User: A phenylalanine sits in a loop at the heart of this site on the F5/8 type C domain of Dictyostelium discoideum discoidin-1 subunit A.

The target is: STQGLVQLLANAQCHLRTSTNYNGVHTQFNSALNYKNNGTNTIDGSEAWCSSIVDTNQYIVAGCEVPRTFMCVALQGRGDADQWVTSYKIRYSLDNVSWFEYRNGAAVTGVTDRNTVVNHFFDTPIRARSIAIHPLTWNGHISLRCEFYTQ

The starting 75-residue minibinder is: MSDKKFLTPKEQREKANEIYNLLAEYLKEKGFNVSEEDLLELFYKMIKDTDIQDFDDKLMEEKMEAAKEEVKRRQ

Predicted starting complex, target first:
Amino acid sequence: STQGLVQLLANAQCHLRTSTNYNGVHTQFNSALNYKNNGTNTIDGSEAWCSSIVDTNQYIVAGCEVPRTFMCVALQGRGDADQWVTSYKIRYSLDNVSWFEYRNGAAVTGVTDRNTVVNHFFDTPIRARSIAIHPLTWNGHISLRCEFYTQ
Amino acid sequence: MSDKKFLTPKEQREKANEIYNLLAEYLKEKGFNVSEEDLLELFYKMIKDTDIQDFDDKLMEEKMEAAKEEVKRRQ
């Protein structure tokens, strides 16, 4: 359970960058967990971040000003289309120079539908300034919503 | 060093939308008639390499000028 943990992205404690975006309305600005596009703004677009290139070289990275202890990653699919990430790996860095692969790059199970949120609690909390989701397999396209939790 | 507060996802979308609308107004003022599809592409190129919360007035002016020059090249 994530009860009692703090959402890092929702609370603006870390920020997201991506490898590629499909276009200006498919960016990480739309990747908040449970984000729904209510039609208010032209740039609100897809109910997920969506990559422009569909291969295993894509990623979304949470960067934080100070090191954080990451307890859990939450993944969700795209709300407005049948697109979601079915497995991924996690990479992280304390100094933004040396990067490490969680579980030596072993795949973590993703989601199987648009809206169900799947939480993965790390085997041991990850101390890092940056943490990245690297999609490995997907349905339809590389599209996701996400969150990271700290203590 | 103190924790630096970033913009929330909602605030980032609001700022991005503000930038998009300013780009549209700027190009219209300069006499260009740009399709919505092209405007979204220009907007994305404008913001893709900069954290939205670091997007200040000076950077805005530079990026607006670059977008205008790109539109001129396409015509």
């Amino acid at each position: 359970s994530t009860q009692g943990l703090v959402q890092l992205l929702a609370n603006a404690q870390c920020h997201l960058r991506t490898s590629t975006n499909y276009n200006g309305v498919h960016t990480q600005f739309n990747s908040a967990l449970n984000y729904k596009n209510n039609g208010t703004n032209t740039i609100d677009g897809s109910e997920a971040w969506c990559s422009s290139i569909v291969d295993t070289n894509q990623y979304i990275v949470a960067g934080c000003e100070v090191p954080r202890t990451f307890m859990c990653v939450a993944l969700q699919g795209r709300g407005d289309a049948d697109q979601w990430v079915t497995s991924y790996k996690i990479r992280y860095s304390l100094d933004n120079v040396s990067w490490f692969e969680y579980r030596n790059g072993a795949a973590v199970t993703g989601v199987t539908d648009r809206n169900t949120v799947v939480n993965h609690f790390f085997d041991t909390p990850i101390r890092a300034r940056s943490i990245a989701i690297h999609p490995l397999t997907w349905n339809g396209h590389i599209s996701l919503r996400c969150e990271f939790y700290t203590q | 060093m103190s924790d630096k507060k970033f913009l929330t996802p909602k605030e980032q979308r609001e700022k991005a939308n503000e930038i998009y609308n300013l780009l549209a107004e700027y190009l219209k003022e300069k006499g260009f008639n740009v399709s919505e599809e092209d405007l979204l592409e220009l907007f994305y190129k404008m913001i893709k390499d900069t954290d939205i919360q670091d997007f200040d007035d000076k950077l805005m002016e530079e990026k607006m000028e670059a977008a205008k020059e790109e539109v001129k090249r396409r015509q």

How do they meet?

Reply: Binder Gln12, Arg13, Ala16, Ile47 and Ile52 surround that residue, target Phe29. Binder Asn17, Tyr20 and Phe43 cover target Ile43, while binder Phe6 lies beside target His15. Every structure and binding outcome here is predicted, and none is measured. Each variant is compared with its parent, the best design so far.

User: Binder Tyr20 rests on target Thr42 and Ile43, while Lys5 and Leu40 only graze the target. Could threonine in place of Lys5 and Tyr20, with tryptophan in place of Leu40, cost some grip?

Reply: Yes, the predicted grip loosens. No reliable pose emerges, so lost cover over target Ile43 is only a possible cause.

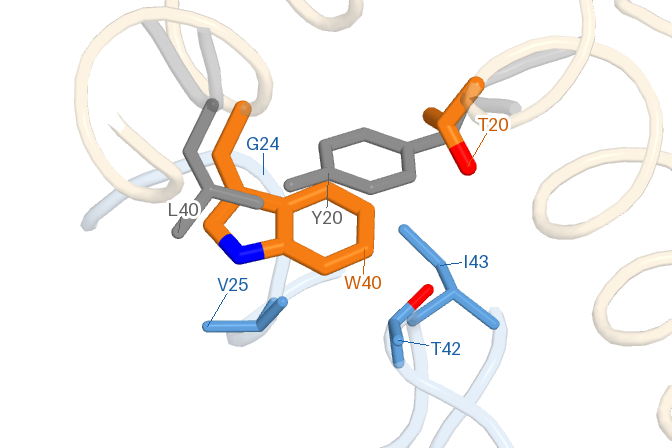
Tryptophan in place of Leu40 and threonine in place of Tyr20, with old side chains gray, new ones orange and target residues, including Val25 and Ile43, blue. Only one of the repeated predictions is pictured each time, with dashes for its possible hydrogen bonds; the discussion ignores those that don't recur across predictions.

User: Binder Leu7 brushes target Ala12, and binder Pro9 meets target Leu9, Ala10 and Ala32. How do serine in place of Leu7, aspartate in place of Pro9 and lysine in place of Tyr20 affect the bound state?

Reply: It is predicted to be destabilised, with no dependable pose. The new charges may suit these largely nonpolar patches poorly.

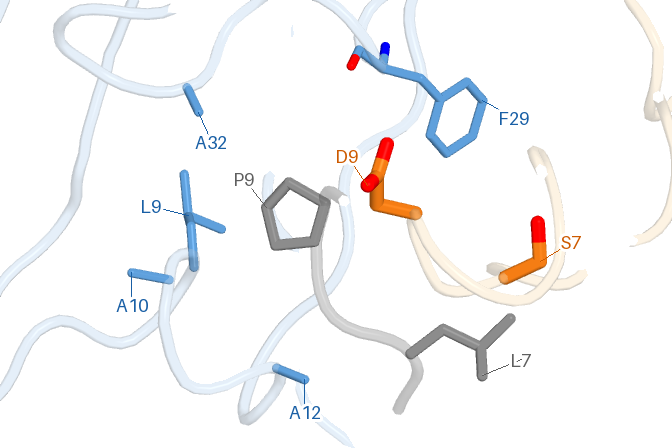
Aspartate in place of Pro9 and serine in place of Leu7, near target Leu9, Ala10 and Ala12.

User: Binder Asp3 pairs with target Arg68, and binder Gln53 skims target His15. What happens to affinity with tryptophan in place of Asp3, valine in place of Pro9, phenylalanine in place of Gln12 and serine in place of Gln53?

Reply: Predicted affinity falls. Crowding around target Phe29 is conceivable, but the pose is too uncertain to tell.

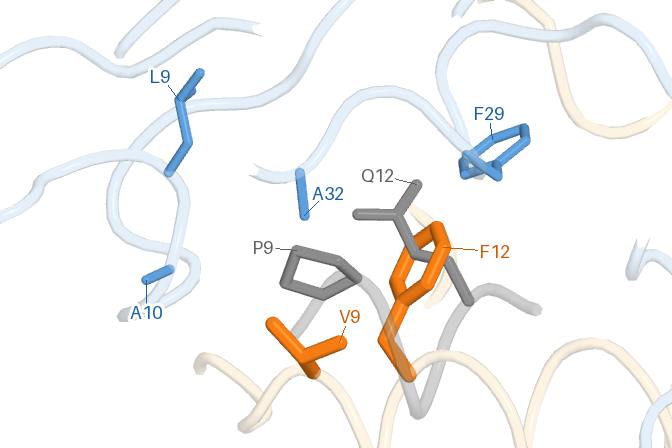
Valine in place of Pro9 and phenylalanine in place of Gln12, near target Phe29 and Ala32.

User: At the contacts with target Ile43 and Phe29, could aspartate in place of Tyr20, leucine in place of Phe43 and tyrosine in place of Ile52 weaken the grip?

Reply: Yes, the modelled grip loosens, and the binder has no clear placement. Both hydrophobic patches may be disturbed at once.

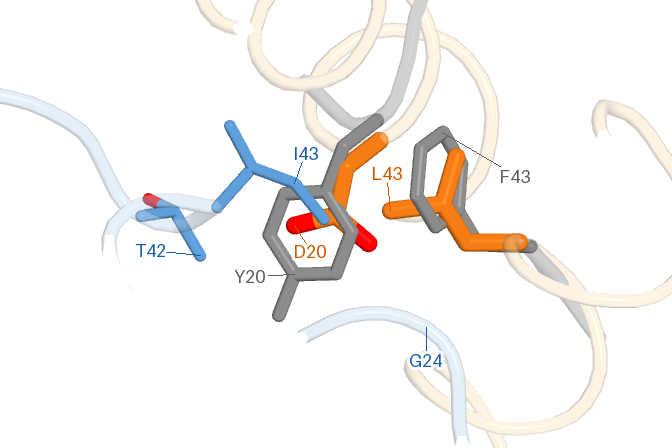
Leucine in place of Phe43 and aspartate in place of Tyr20, near target Thr42 and Ile43.

User: Binder Lys4 touches target Glu65, and binder Asn17 hydrogen-bonds to target Asn41. How does the bound state respond to phenylalanine in place of Asp3, histidine in place of Lys4 and tyrosine in place of Asn17?

Reply: Its computed stability is about the same. His4 keeps the Glu65 contact, and Tyr17 bonds to target Asp44, perhaps offsetting the lost links to target Asn41 and Arg68.

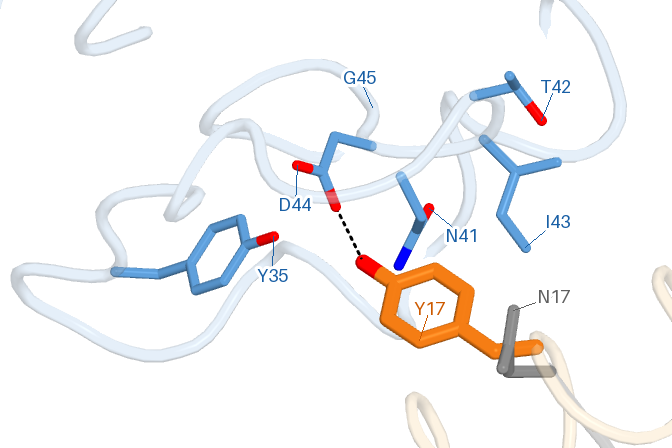
Tyrosine in place of Asn17, near target Asn41, Ile43 and Asp44.

User: Binder Asp51 hydrogen-bonds to target His15. Where does affinity go with lysine in place of Asp3, leucine in place of Phe43 and phenylalanine in place of Asp51?

Reply: Predicted affinity holds steady. Leu43 hardly reaches target Ile43, but Phe51 lies against target His15 and Arg17, which may compensate.

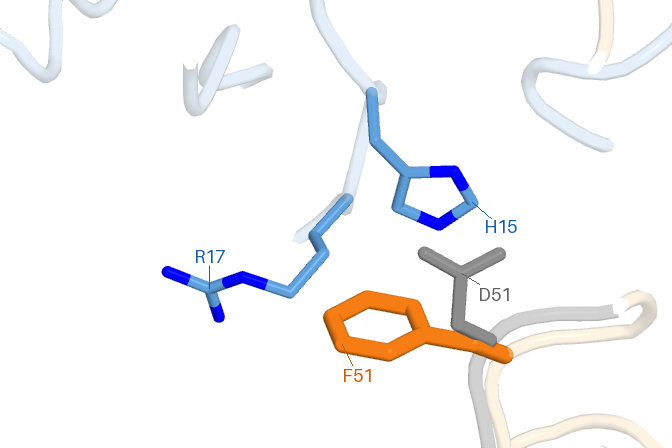
Phenylalanine in place of Asp51, near target His15 and Arg17.

User: Binder Phe6 spans target Ala12 through His15 and Glu65, and binder Glu36 grazes target Thr42. Could tryptophan in place of Phe6, methionine in place of Pro9 and histidine in place of Glu36 cost grip?

Reply: No, the expected grip stays as before, though the pose shifts. Trp6 covers the same residues, suggesting room for a larger ring, and Met9 reaches target Phe29.

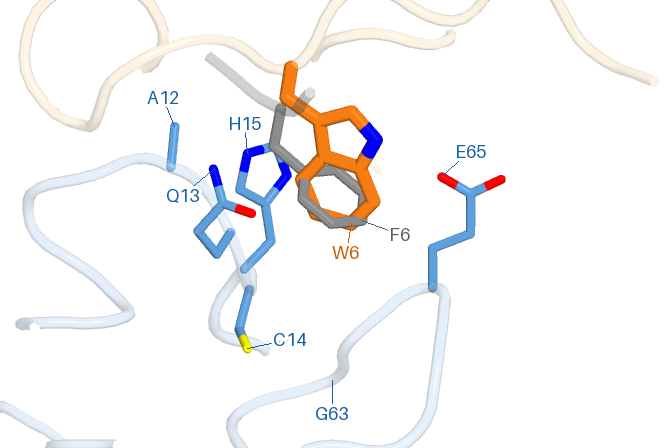
Tryptophan in place of Phe6, near target His15 and Glu65.

User: Binder Arg13 bonds to the backbone of target Phe29 and leans on target Tyr35, while binder Thr8 makes only glancing contact. What do phenylalanine in place of Thr8, tyrosine in place of Arg13 and histidine in place of Leu40 do to the bound state?

Reply: The modelled complex is destabilised and lacks a trustworthy pose. A rigid ring may fit poorly where the flexible arginine lies.

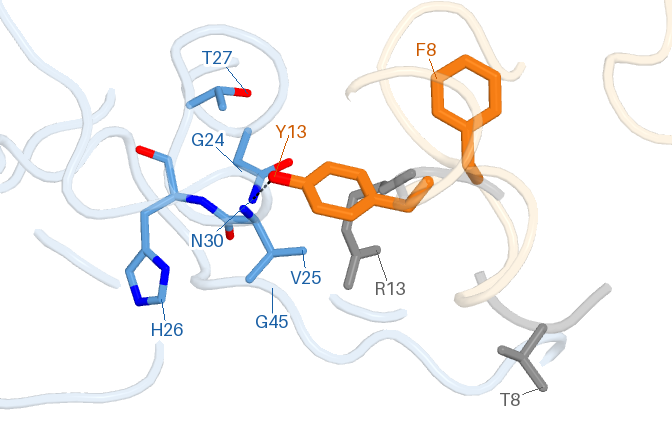
Tyrosine in place of Arg13 and phenylalanine in place of Thr8, with the parent overlaid on the new pose near target Thr27 and Asn30.

User: Binder Tyr44 bonds to the backbone of target Asn21. What happens to affinity with tyrosine in place of Arg13, serine in place of Tyr20, asparagine in place of Tyr44 and valine in place of Ile52?

Reply: Computed affinity falls. With four interface residues changed and no reliable pose, none can be singled out.

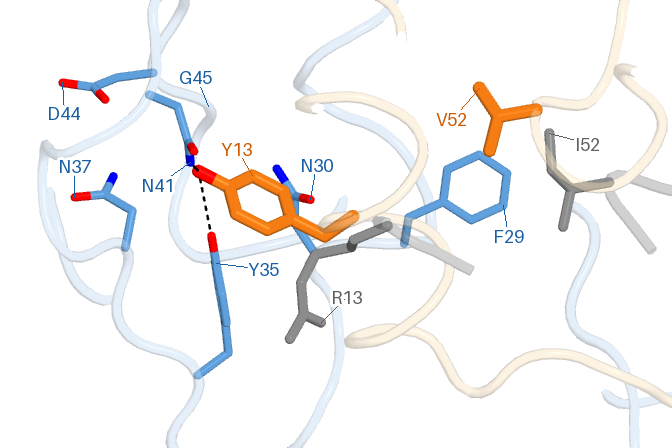
Tyrosine in place of Arg13 and valine in place of Ile52, near target Phe29 and Tyr35.

User: Binder Lys48 has no lasting target contact. Could glutamine in place of Lys48, lysine in place of Asp3 and tyrosine in place of Phe6 loosen the grip?

Reply: No, the predicted grip tightens, and this variant becomes the parent. Tyr6 keeps the ring's packing and hydrogen-bonds to target His15 and the backbone of target Glu65. Its hydroxyl plausibly helps, though three substitutions arrive together.

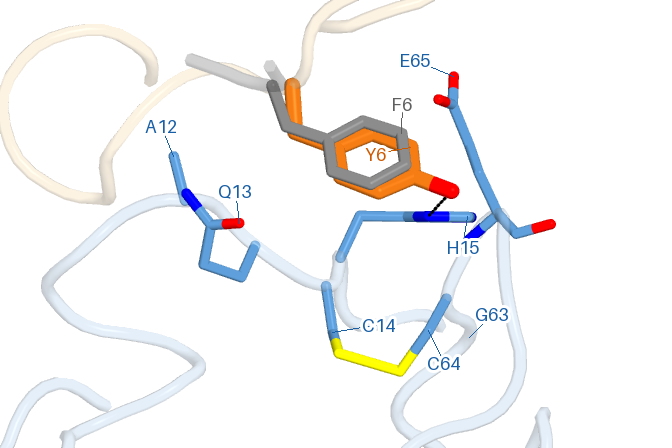
Tyrosine in place of Phe6, near target His15 and Glu65.

User: Binder Gln53 now rests on target His15, while binder Phe32 and Met46 lack steady contacts. How does the bound state fare with phenylalanine in place of Tyr6, leucine in place of Phe32, alanine in place of Met46 and proline in place of Gln53?

Reply: Its predicted stability is essentially unaltered, and the parent stays. Phe6 and Pro53 preserve the packing. Either the hydroxyl matters little, or new bonds from binder Ser2 to target Glu65 cover its loss.

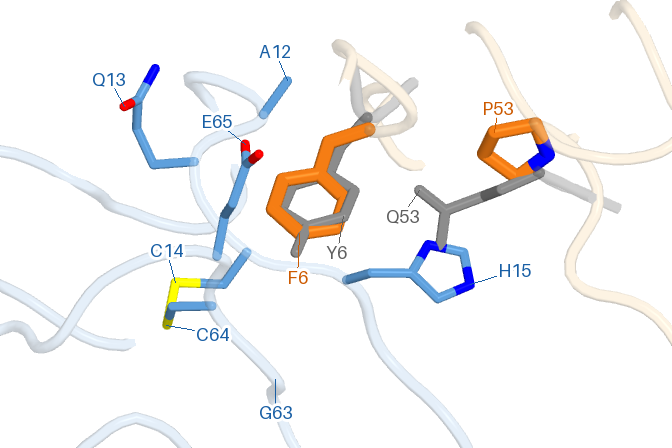
Phenylalanine in place of Tyr6 and proline in place of Gln53, near target His15 and Glu65.

User: In this parent, Pro9 touches target Ala32 and Asp51 forms a salt bridge with target Arg17. What becomes of affinity with phenylalanine in place of Tyr6, leucine in place of Pro9 and asparagine in place of Asp51?

Reply: Predicted affinity falls sharply, leaving no convincing pose. Phe6 is tolerated elsewhere, so suspicion falls on leucine's shape or the missing negative charge.

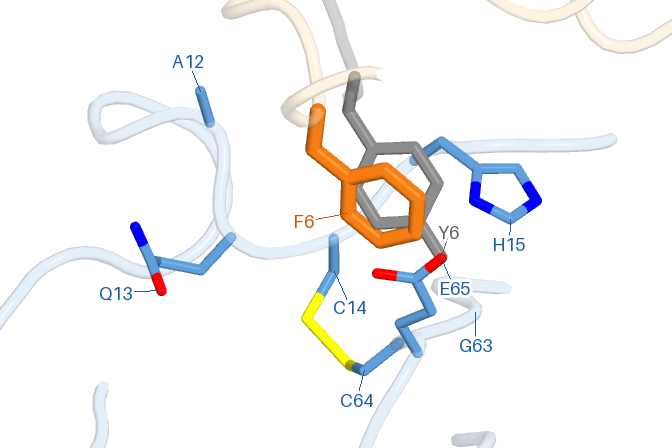
Phenylalanine in place of Tyr6, near target Cys14, His15 and Glu65.

User: Binder Lys3 grazes target Glu65, to which binder Lys4 makes a backbone hydrogen bond. Could arginine in place of Lys3, histidine in place of Lys4 and Tyr20, and aspartate in place of Arg13 cost grip?

Reply: No, the computed grip is much as before, in a shifted pose. His20 still covers target Thr42 and Ile43. Asp13 bonds to the backbone of target Gly45 but approaches the like-charged target Asp44, so the contacts do not readily explain this tolerance.

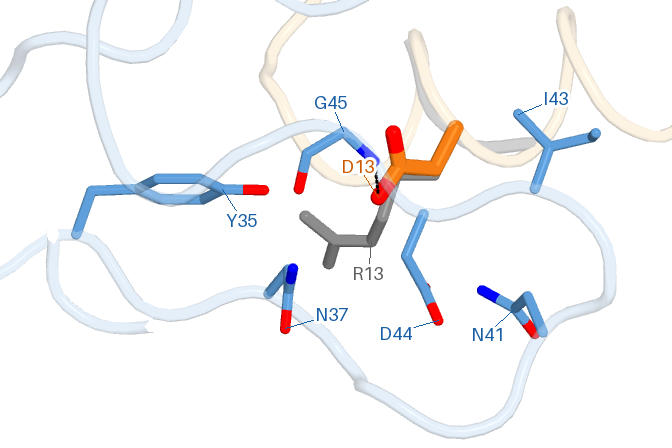
Aspartate in place of Arg13, with the parent overlaid on the new pose near target Asp44 and Gly45.

User: Binder Tyr44 lies along target Asn23 to Val25, and binder Leu40 skims target Thr42 and Ile43. How would you characterise the bound state with glutamate in place of Lys10 and Leu40, asparagine in place of Tyr44 and lysine in place of Met64?

Reply: It is predicted to be greatly stabilised, making this the parent. Glu40 hydrogen-bonds to target Asn23 and, backbone to backbone, to target Gly24. Asn44 bonds to the side chain and backbone of target Asn21. Binder positions 10 and 64 have no steady contact before or after, so polar pairing with this asparagine-rich loop is the likeliest explanation.

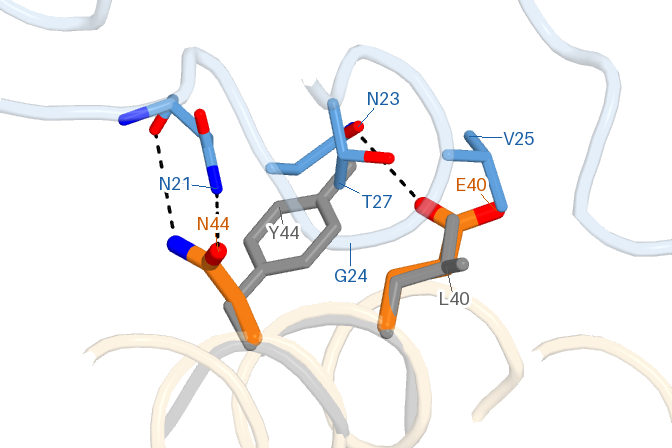
Asparagine in place of Tyr44 and glutamate in place of Leu40, with the previous parent overlaid on the new pose near target Asn21 and Asn23.

User: Binder Gln12 and Ala16 press on target Phe29, and binder Asp49 brushes target Arg17. What happens to affinity with glutamate in place of Gln12 and Asp49, and isoleucine in place of Ala16?

Reply: Modelled affinity drops steeply, with no dependable pose. Added charge or bulk beside target Phe29 may be responsible.

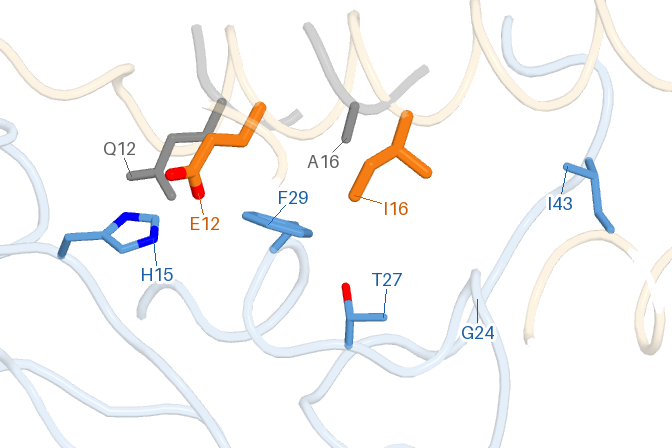
Glutamate in place of Gln12 and isoleucine in place of Ala16, near target His15 and Phe29.

User: Binder Lys4 now only skims target Glu65, and binder Gln53 bonds to target His15. Could arginine in place of Lys4, methionine in place of Pro9 and serine in place of Gln53 reduce the grip?

Reply: No, the predicted grip holds, and the parent stays. Arg4 forms a salt bridge with target Glu65, possibly balancing the bond Ser53 gives up. Met9 still meets target Leu9 and Ala32.

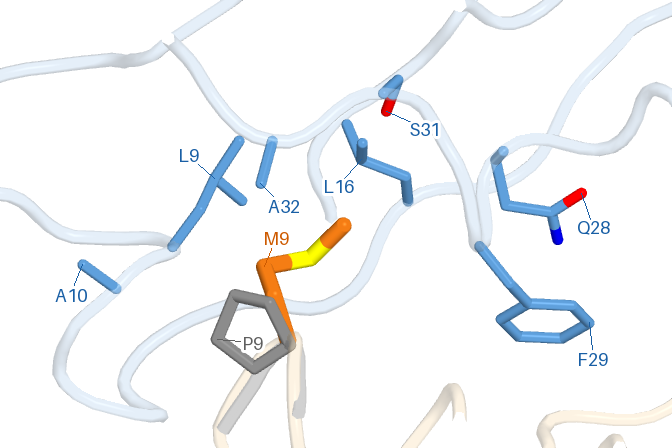
Methionine in place of Pro9, near target Leu9 and Ala32.

User: Binder Lys30 and Ala66 make no lasting target contact. How do glutamate in place of each and alanine in place of Gln53 affect the bound state?

Reply: It is slightly stabilised in the prediction, and all three carry forward. Ala53 scarcely reaches target His15, while binder Asp51 settles against it. The contacts offer no clear cause for the small gain.

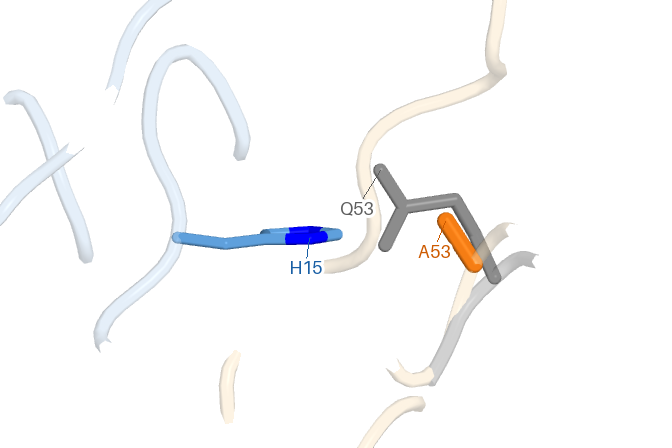
Alanine in place of Gln53, near target His15.

User: Binder Arg13 now lies against target Phe29, Tyr35 and Ile43, with binder Ile52 also on Phe29. How does affinity respond to glutamine in place of Arg13, leucine in place of Ile52 and serine in place of Ala53?

Reply: Predicted affinity falls a long way. Yet Gln13 bonds to target Asn30, Tyr35 and Asp44, and Leu52 keeps its contact. Binder Leu7 loses its backbone bond to target His15, which may contribute, but the contacts hardly explain so large a drop.

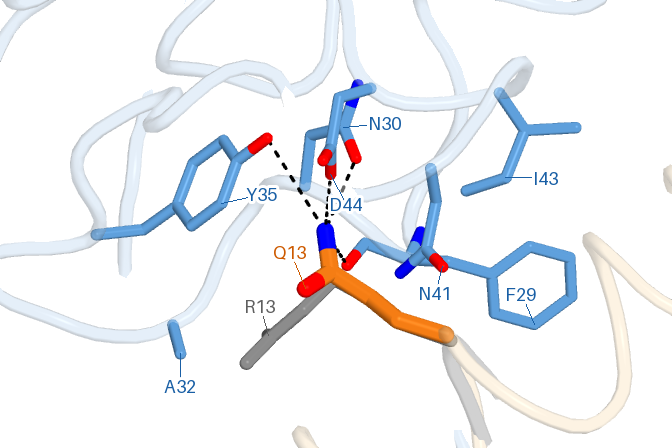
Glutamine in place of Arg13, near target Phe29, Asn30, Tyr35 and Asp44.

User: Binder Lys3 brushes target Glu65, while binder Glu40 and Asn44 hold the target's asparagine-rich loop. Could asparagine in place of Lys3, leucine in place of Glu40 and aspartate in place of Asn44 cost grip?

Reply: No, the expected grip stays about the same. Leu40 keeps the backbone bond to target Gly24, and Asp44 bonds to target Asn21, suggesting that the glutamate side chain is dispensable.

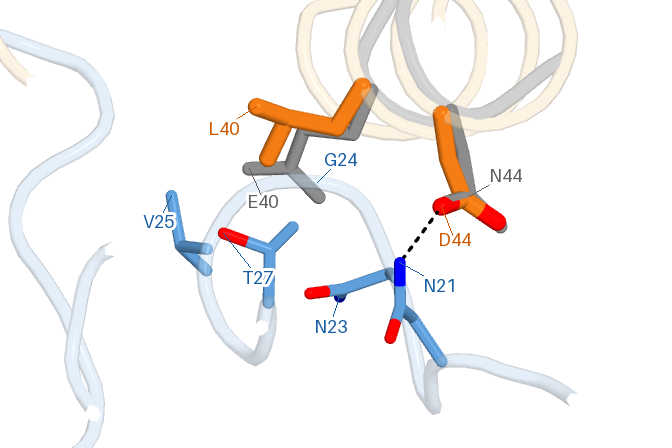
Aspartate in place of Asn44 and leucine in place of Glu40, near target Asn21, Asn23 and Gly24.

User: Which design is best overall?

Reply: It is the parent carrying Lys3, Tyr6, Glu10, Glu30, Glu40, Asn44, Gln48, Ala53, Lys64 and Glu66, predicted to bind far better than the start through a confidently modelled interface.

Its sequence is: MSKKKYLTPEEQREKANEIYNLLAEYLKEEGFNVSEEDLEELFNKMIQDTDIADFDDKLMEEKKEEAKEEVKRRQ

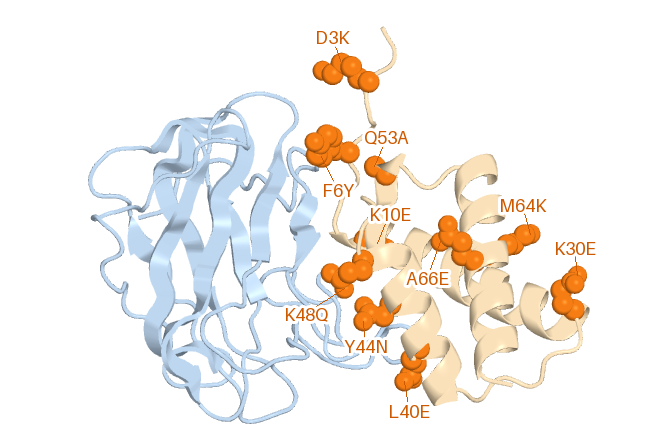
The final complex, with the target pale blue, the binder pale orange and side chains that differ from the start as orange spheres.

User: What does this target want from a binder?

Reply: The predictions favor enclosing target Phe29 with binder Gln12, Arg13, Ala16, Ile47 and Ile52, and covering target Ile43 with a ring at position 20, supported by Asn17 and Phe43. Around target His15, they favor an aromatic residue at position 6, with hydrogen bonds from Asp51 and the Leu7 backbone. The target's Asn21 loop appears to suit a short polar residue at 44, a backbone bond from 40, and Gln48, which ends up bonding to target Thr18 and Asn21. Position 9 accepts proline or methionine.

They argue against charge or bulk at binder positions 12 and 16, tyrosine at 13, losing the ring at 20 and replacing Ile52. Each warning is an inference, since those substitutions always come with others.